# Shaping a minibinder for a molybdopterin-binding domain

A tryptophan on a short helix is the landmark of this site, on an oxidoreductase molybdopterin-binding domain-containing protein from Hyphomicrobiales. Around it lie strands and proline-bearing loops, and facing it is a helical minibinder of 84 residues.

The target: MAEPGFLKLLRGALLALAVLAGAGSPLHAEEVAVLDGAVRQSLVLSEATLRSVPATAIDVDFETGKDREIGHYTGALLWSLIEKAGLVNEPGKNTALRHTLLVTGRDGYAVSLSIGELDPHYAGKAVLLAYAGGEPPLSPSRLRLLVPGDAHGGRSVRDVVRIEVK

The starting binder: MERRELRRLVERYERRLEELRARAERSGNPEAFMYLRQAMVQLNLLNEQVSPGERSQRYRVSPEGIELAIAALEELIARVEAAL

Structure prediction before any mutation:
């Protein structure tokens, strides 16, 4: 008995639903963050790139608005990623210190940092691009910026999508 | 690790890196300097746990993080030596 036409339509609809579900745009929600701008080599902050620098694990205890956040995080030091990308500096003495970074999350929340905050010869803050830990758990596709030592967590950017060196 | 023990470890690494920097200056190999800069990042993490500033009370390198930093330091030192 040949297959009824409605059965072919049903199988086609199921395949279309599976394709749409499988082709859903997790890329825009799971798009890999980039580090770019005044660097010799822009970085796609894939899992491989994030794990290509030493992992750093920290415990934090800071205030977020009217609450307190205590957490354990593992990630890549932002300075290590900057070193990997290689700053492009103006000619002259200490011009690397002129750079700032704009770190932007998926919802458009953004904060800035200075190179002097990160550079171990200066402030050397252990600013972390965290890819594990926290609640809910982070992942290489769900990155959080942590600025340890700040009294408040206002510079903690969730769901980082871009780190622009200016 | 006890703070006193960590302080002694940091001091040993400081002396080791200082020696390696002097050798790298003589060799002139930029690869050695790259690894030295990365090693200094790891040493800075450990040093913050020995001599905490006022704000470091709001974060610390975890016990796991100390072990990770030591392992990274040893690997980076080996890479400096290979590049000399």
């Amino acid at each position: 008995m040949a297959e009824p036409g409605f059965l072919k339509l049903l199988r086609g609809a199921l395949l279309a639903l599976a394709v749409l579900a499988g082709a859903g745009s997790p890329l825009h929600a799971e798009e890999v963050a980039v580090l770019d701008g005044a660097v010799r080599q822009s970085l796609v902050l894939s899992e491989a790139t994030l794990r290509s620098v030493p992992a750093t694990a920290i415990d934090v205890d800071f205030e977020t608005g009217k609450d307190r956040e205590i957490g354990h995080y593992t990630g890549a030091l932002l300075w290590s990623l900057i070193e990997k990308a290689g700053l492009v500096n103006e000619p002259g003495k200490n011009t690397a210190l002129r750079h700032t970074l704009l770190v932007t999350g998926r919802d458009g929340y953004a904060v800035s940092l200075s190179i002097g905050e990160l550079d171990p010869h200066y402030a050397g803050k252990a600013v972390l691009l965290a890819y594990a830990g926290g609640e809910p758990p982070l992942s290489p596709s769900r990155l959080r910026l942590l600025v340890p030592g700040d009294a408040h967590g206002g510079r903690s950017v969730r769901d980082v999508v871009r780190i622009e060196v200016k | 690790m006890e703070r006193r023990e960590l302080r002694r470890l940091v001091e040993r690494y400081e002396r080791r890196l200082e020696e390696l920097r002097a050798r790298a200056e003589r060799s002139g190999n930029p690869e050695a300097f790259m690894y030295l800069r990365q090693a200094m990042v790891q040493l800075n993490l450990l040093n913050e746990q020995v001599s905490p500033g006022e704000r470091s009370q709001r974060y610390r390198v975890s016990p796991e993080g100390i072990e990770l930093a030591i392992a990274a330091l040893e690997e980076l030192i080996a890479r400096v030596e290979a590049a000399l």

Every structure and outcome here is a computed prediction, untested at the bench. Mutations are always in the binder, and each candidate is compared with the baseline, the best design so far.

## Valine 41 to glutamate, arginine 60 to lysine, glutamate 64 to serine

Val41 rests on the target's Trp79 and Pro120, Arg60 pairs backbones with its Asp59, and Glu64 touches its Ala57 and hydrogen-bonds to its His72. What happens when all three change?

The calculation strongly disfavors this candidate and finds no reliable binding mode. Burying a charge against tryptophan is a plausible cost, though the mutations cannot be separated.

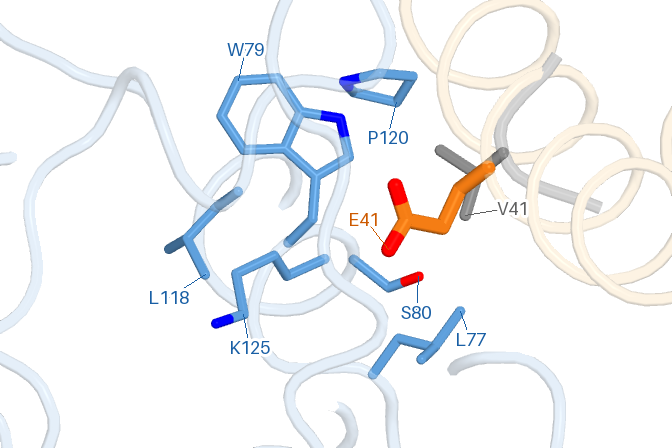
Valine 41 to glutamate near target Trp79 and Pro120, with the old side chain gray, the new one orange and target residues blue. Only one of the repeated predictions is pictured each time, with dashes for its possible hydrogen bonds; the description keeps to bonds found in a majority of the models.

## Glutamine 38 to methionine

Gln38, on helix 2, has no lasting contact with the target. What does methionine do here?

It is strongly favored and enters the baseline. Met38 lies against the target's Val53, Ser80 and Glu83, probably because its flexible, nonpolar chain fits between them. Nearby, binder Met34, Arg37 and Met40 gain contacts, while some farther away lapse.

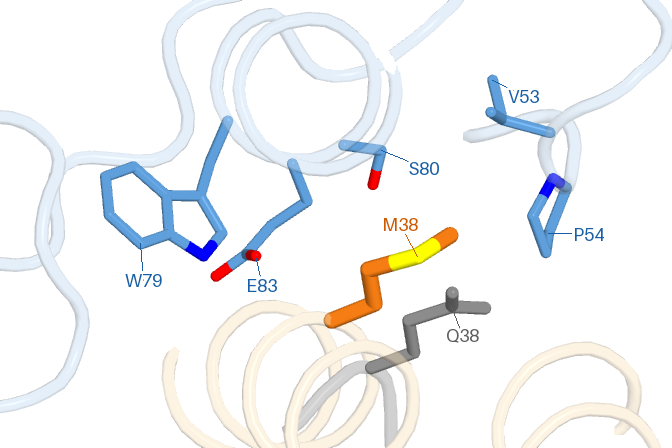
Glutamine 38 to methionine beside target Val53, Ser80 and Glu83.

## Tyrosine 59 to valine

Tyr59, on helix 3, leans on the target's Ile58 and Pro148. Does the size of its ring matter?

The calculation is indifferent, so tyrosine stays. Valine gives up target Ile58 but keeps Pro148, which seems enough in this setting.

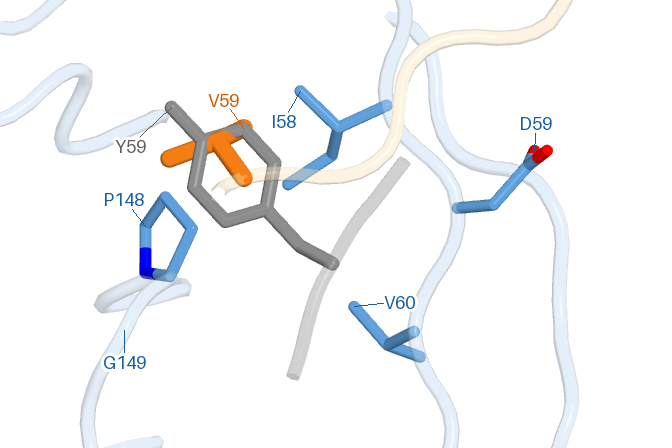
Tyrosine 59 to valine near target Ile58 and Pro148.

## Arginine 60 to glutamate

Arg60, in a loop, hydrogen-bonds to the target's Asp59, backbone to backbone. What follows from reversing its charge?

The candidate ties with the baseline and is not kept. Glu60 makes the same bond, presumably because it needs no particular side chain.

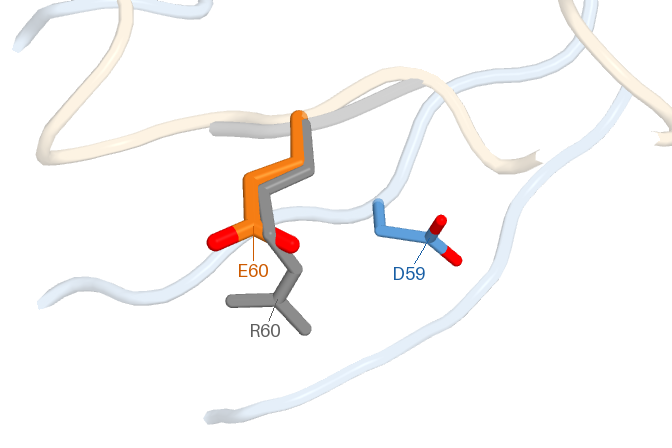
Arginine 60 to glutamate beside target Asp59.

## Glycine 65 to alanine

Gly65, on helix 4, only grazes the target's Ala57. What difference does a methyl group make?

The calculation favors it, and Ala65 joins the baseline. It settles against target Ala57, likely filling a gap while steadying the helix. Binder Ser62 now hydrogen-bonds to target Asp59 and binder Leu68 reaches target Ala55, while binder Arg58 and Arg60 lose their backbone pairings.

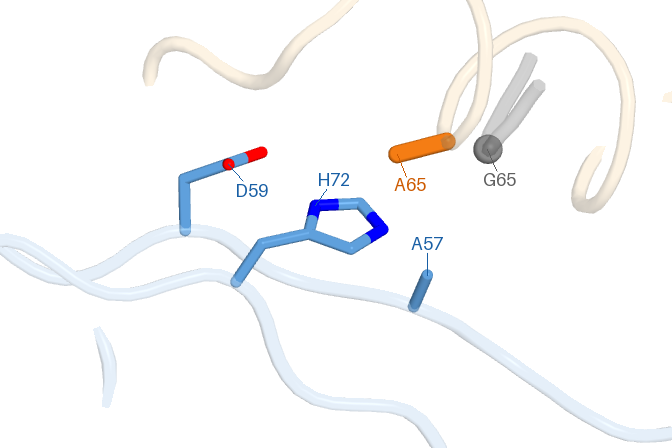
Glycine 65 to alanine near target Ala57 and Asp59.

## Methionine 38 to glutamine, glutamine 42 to valine, leucine 76 to isoleucine

Met38 touches the target's Ser80 and Glu83, Gln42 bonds to its Thr56 and rests on its Leu77, and Leu76 meets its Pro54. How does this combination fare?

It is heavily disfavored, with no dependable placement on the target. Valine cannot make glutamine's side-chain hydrogen bond, but that is only one possible cause.

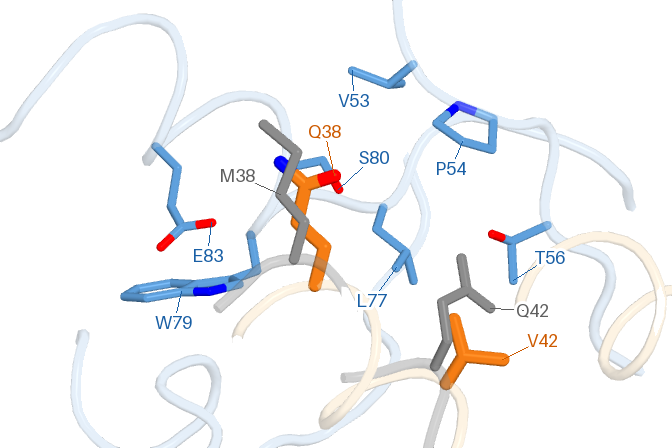
Methionine 38 to glutamine and glutamine 42 to valine near target Thr56, Leu77, Ser80 and Glu83.

## Methionine 38 to alanine, leucine 45 to proline, leucine 68 to aspartate

Met38 sits on the target's Ser80 and Glu83, Leu45 brushes its Thr56 and Ala57, and Leu68 covers its Ala55 through Ala57. Where do these mutations lead?

The calculation strongly disfavors them and leaves the complex uncertain. Each is suspect: alanine removes bulk, proline disrupts helices, and aspartate brings charge to a nonpolar contact.

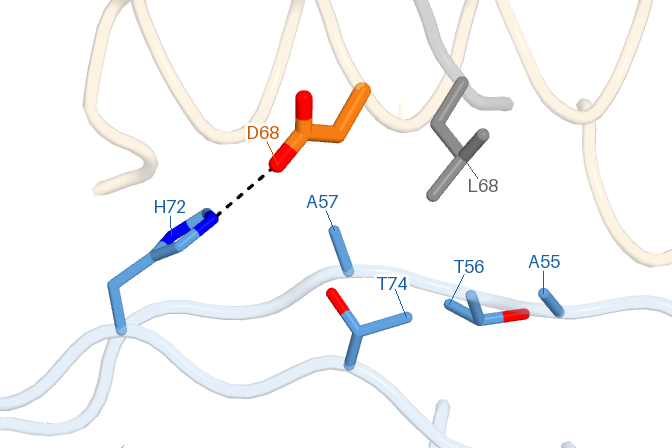
Leucine 68 to aspartate near target Ala55, Thr56 and Ala57.

## Methionine 38 to leucine

Met38 spans the target's Ser80 and Glu83. Can another nonpolar residue of similar size stand in?

Leucine is sharply disfavored. It retains only target Ser80, and the binder shifts: its Met34 leaves target Glu83, and its Met40 leaves target Pro120 and His121. Hydrogen bonds regained at target Asp59 and His72 do not compensate. The shorter, branched shape probably fits poorly.

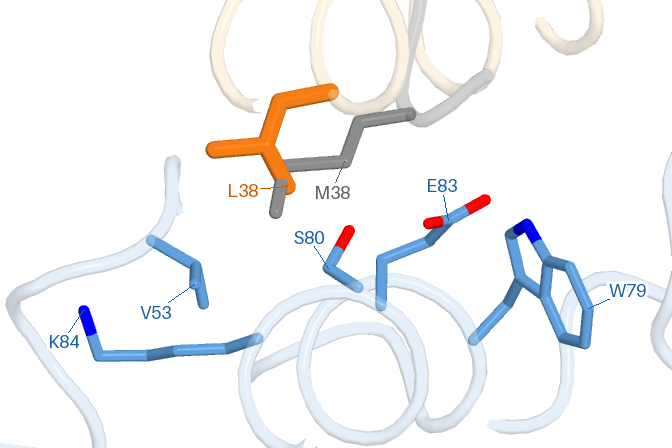
Methionine 38 to leucine beside target Ser80 and Glu83.

## Arginine 37 to asparagine, glutamine 42 to leucine, arginine 79 to serine

Arg37 forms a salt bridge with the target's Glu83, Gln42 engages its Thr56 and Leu77, and Arg79 bonds to its Ser52 backbone. What if all three are replaced?

This candidate is strongly disfavored, and its docking cannot be trusted. Losing several polar links at once may be responsible, but none is singled out.

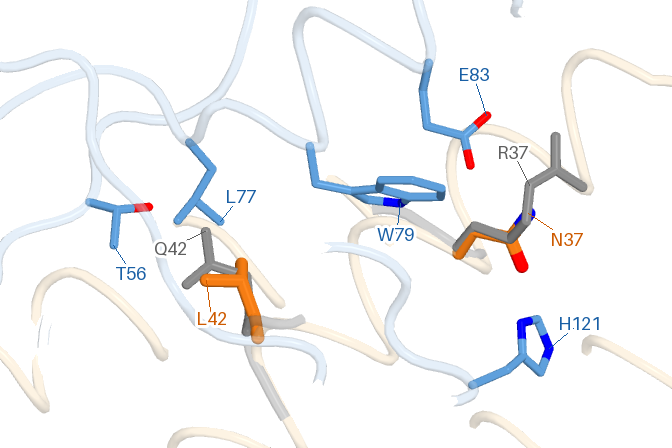
Arginine 37 to asparagine and glutamine 42 to leucine, laid onto the earlier design's pose near target Thr56, Leu77 and Glu83.

## Arginine 37 to glutamine

Arg37 both lies against the target's Glu83 and pairs with its charge. How much does that charge count?

The calculation has no preference, and arginine remains. Gln37 still touches target Glu83 and hydrogen-bonds to target His121, which may offset the lost salt bridge.

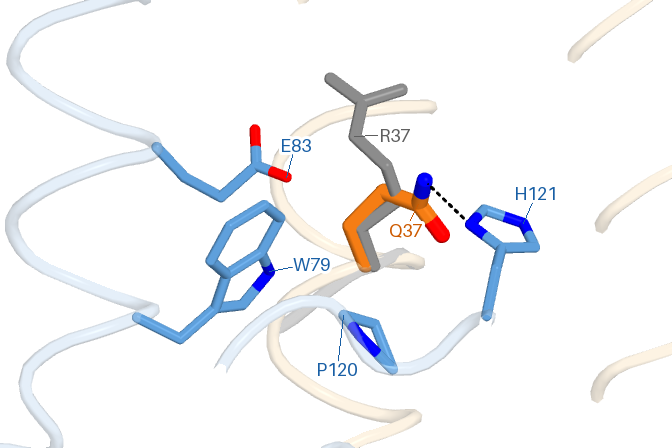
Arginine 37 to glutamine near target Glu83 and His121.

## Methionine 38 to threonine, glutamine 42 to valine, leucine 45 to tyrosine

Met38 meets the target's Ser80 and Glu83, Gln42 holds its Thr56 and Leu77, and Leu45 skims its Thr56 and Ala57. What comes of redistributing bulk along helix 2?

The result is strongly disfavored. Tyr45 reaches the target's Ile58, Ala126 and Asp59 backbone, but Thr38 loses target Glu83 and Val42 hardly touches anything. With other contacts also reshuffled, the losses seem to outweigh the gains.

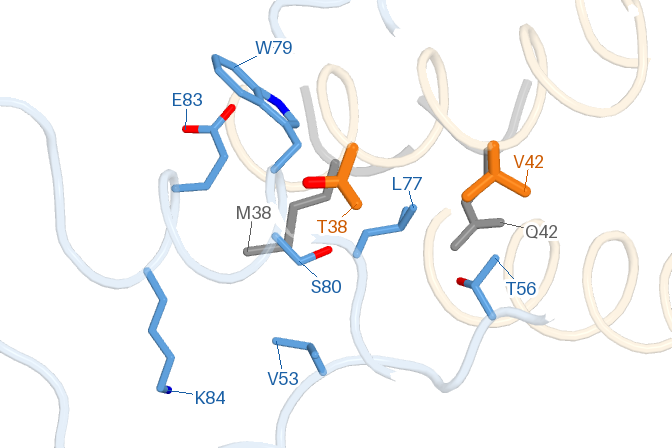
Methionine 38 to threonine and glutamine 42 to valine near target Thr56, Leu77, Ser80 and Glu83.

## Leucine 68 to asparagine

Leu68 lies across the target's Ala55, Thr56 and Ala57. How does a polar residue fare there?

The calculation disfavors it. Asn68 keeps only target Ala57, suggesting that this stretch prefers broad, nonpolar cover.

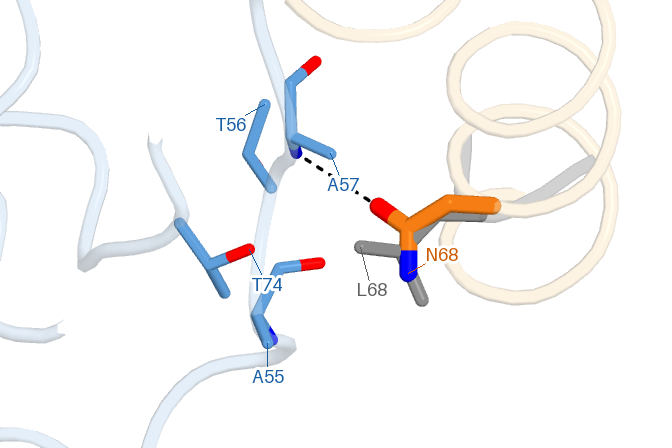
Leucine 68 to asparagine over target Ala55, Thr56 and Ala57.

## Methionine 34 to serine, glutamate 48 to lysine, glutamine 57 to arginine

Met34 touches the target's Glu83, while Glu48 and Gln57 have no persistent partners. What does this trio do?

It is favored, and all three pass into the baseline. Ser34 hydrogen-bonds to target Glu83, Lys48 and Arg57 stay unengaged, and binder Glu75 slips off target Pro54. The new bond or the added positive charge could be helping; the credit cannot be divided.

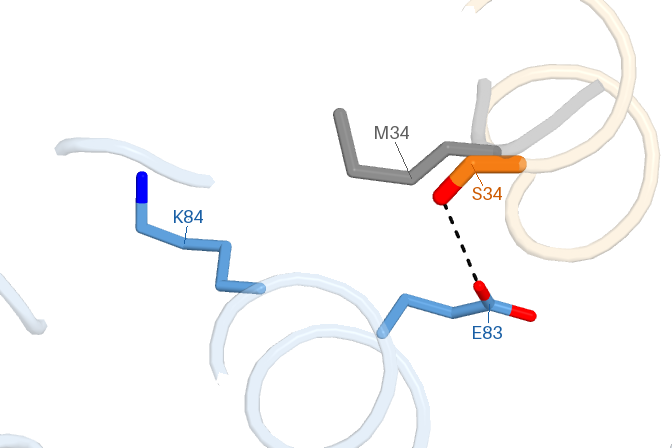
Methionine 34 to serine beside target Glu83 and Lys84.

## Tyrosine 59 to valine, in the current baseline

Tyr59 now rests on the target's Pro148 and Gly149. What does valine do in these surroundings?

This time it is disfavored. Val59 reaches only target Pro148, and binder Gln42 loses target Leu77. The tyrosine has acquired a contact that valine is apparently too short to keep.

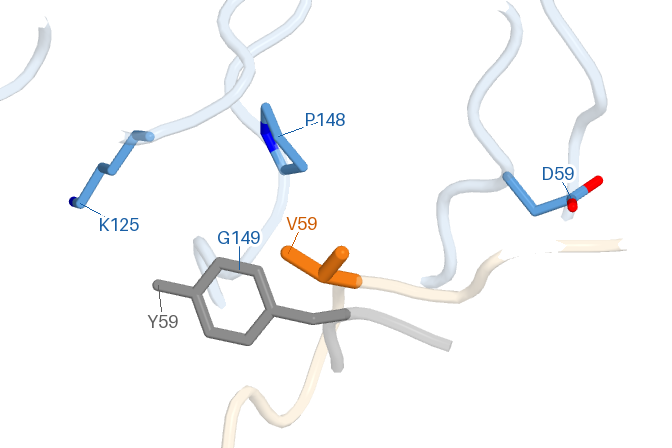
Tyrosine 59 to valine near target Pro148 and Gly149.

## Arginine 79 to tyrosine

The binder's Arg79 hydrogen-bonds to the target's Ser52 backbone. What does an aromatic ring change?

The candidate is neither favored nor disfavored, so arginine stays. Tyr79 finds no stable partner, implying that this peripheral bond contributes little.

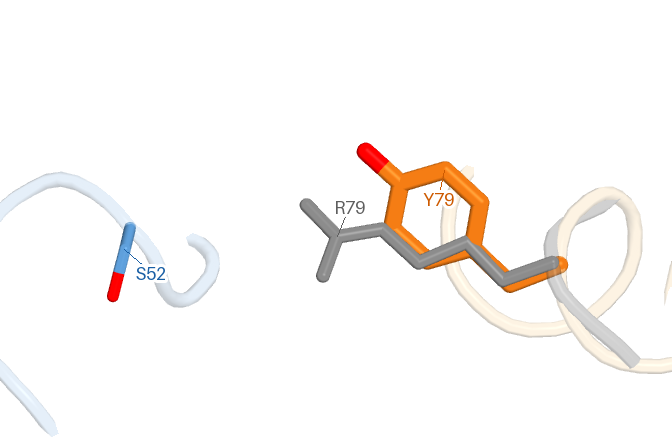
Arginine 79 to tyrosine near target Ser52.

## Glutamate 75 to phenylalanine

Glu75 makes only glancing contact with the target's Pro54. How does phenylalanine compare?

The calculation rates them about equally, and the baseline stands. Phe75 does settle on the proline, but perhaps adds little where binder Ala72 and Leu76 already provide cover.

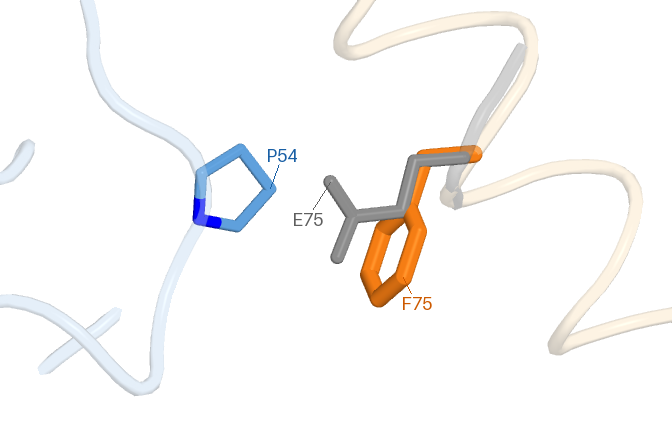
Glutamate 75 to phenylalanine beside target Pro54.

## Methionine 38 to glutamine, valine 50 to alanine, alanine 72 to glycine

Met38 contacts the target's Ser80 and Glu83, Val50 has no regular partner, and Ala72 touches the target's Pro54. What is their joint effect?

The candidate comes out level and is not adopted. Gln38 now touches both of methionine's partners and hydrogen-bonds to target Ser80, unlike at the start. Gly72 eases off target Pro54 as binder Glu75 returns to it. Perhaps a long, unbranched glutamine serves once its surroundings position it, though the accompanying mutations blur that inference.

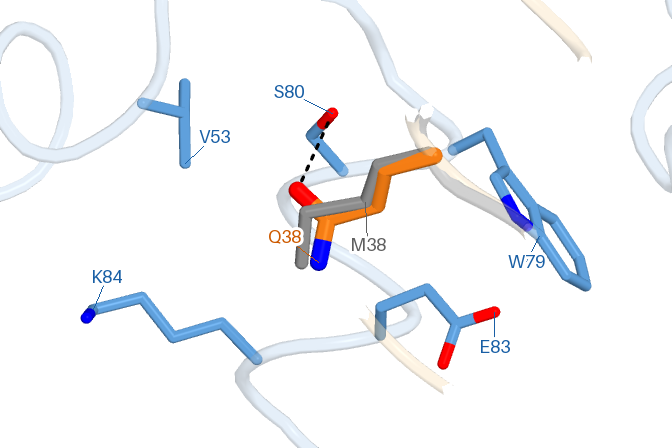
Methionine 38 to glutamine near target Ser80 and Glu83.

## Tyrosine 59 to leucine

Tyr59 covers the target's Pro148 and Gly149. How does leucine handle this loop?

The calculation shows no real preference, and tyrosine is retained. Leu59 keeps both contacts, so reach probably matters more than aromaticity.

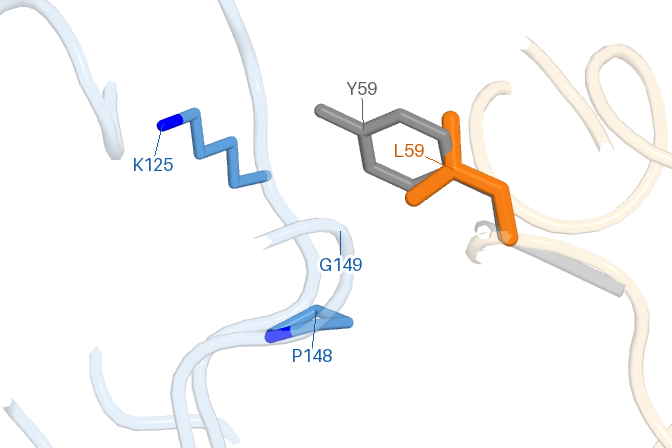
Tyrosine 59 to leucine near target Pro148 and Gly149.

## What the target wants

The best design carries glutamine 38 to methionine, glycine 65 to alanine, methionine 34 to serine, glutamate 48 to lysine and glutamine 57 to arginine. The calculation strongly favors it over the start and models its interface with confidence.

Its sequence: MERRELRRLVERYERRLEELRARAERSGNPEAFSYLRMAMVQLNLLNKQVSPGERSRRYRVSPEAIELAIAALEELIARVEAAL

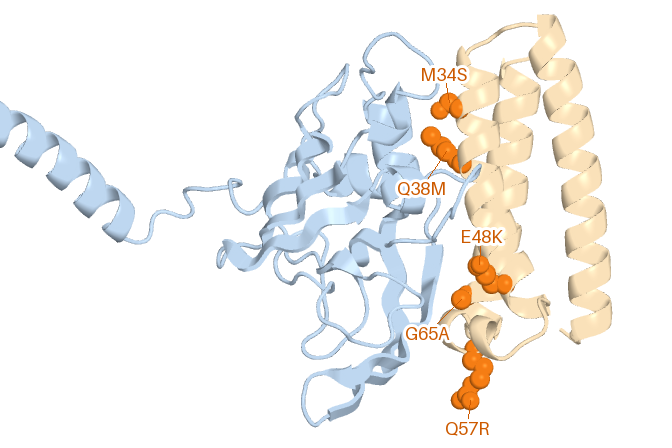
The final complex, with the target pale blue, the binder pale orange and side chains that differ from the start as orange spheres.

On binder helix 2, the predictions favor a long, unbranched side chain at 38, preferably methionine, reaching the target's Ser80 and Glu83. Arginine or glutamine suits 37, with serine at 34 as another partner for target Glu83. Binder Met40 and Val41 cover the patch around target Trp79 and Pro120, and binder Gln42 bonds to target Thr56. Candidates that replace Val41 or Gln42 all fare poorly, though always with other mutations present.

Elsewhere on the binder, the predictions favor tyrosine or leucine at 59 for the target's Pro148 and Gly149, and alanine at 65 and leucine at 68 along its Ala55 to Ala57 stretch. Binder positions 60, 75 and 79 look more forgiving. They argue against branching at 38, a short side chain at 59 and polarity at 68, and less certainly against charge at 41 or proline within helix 2.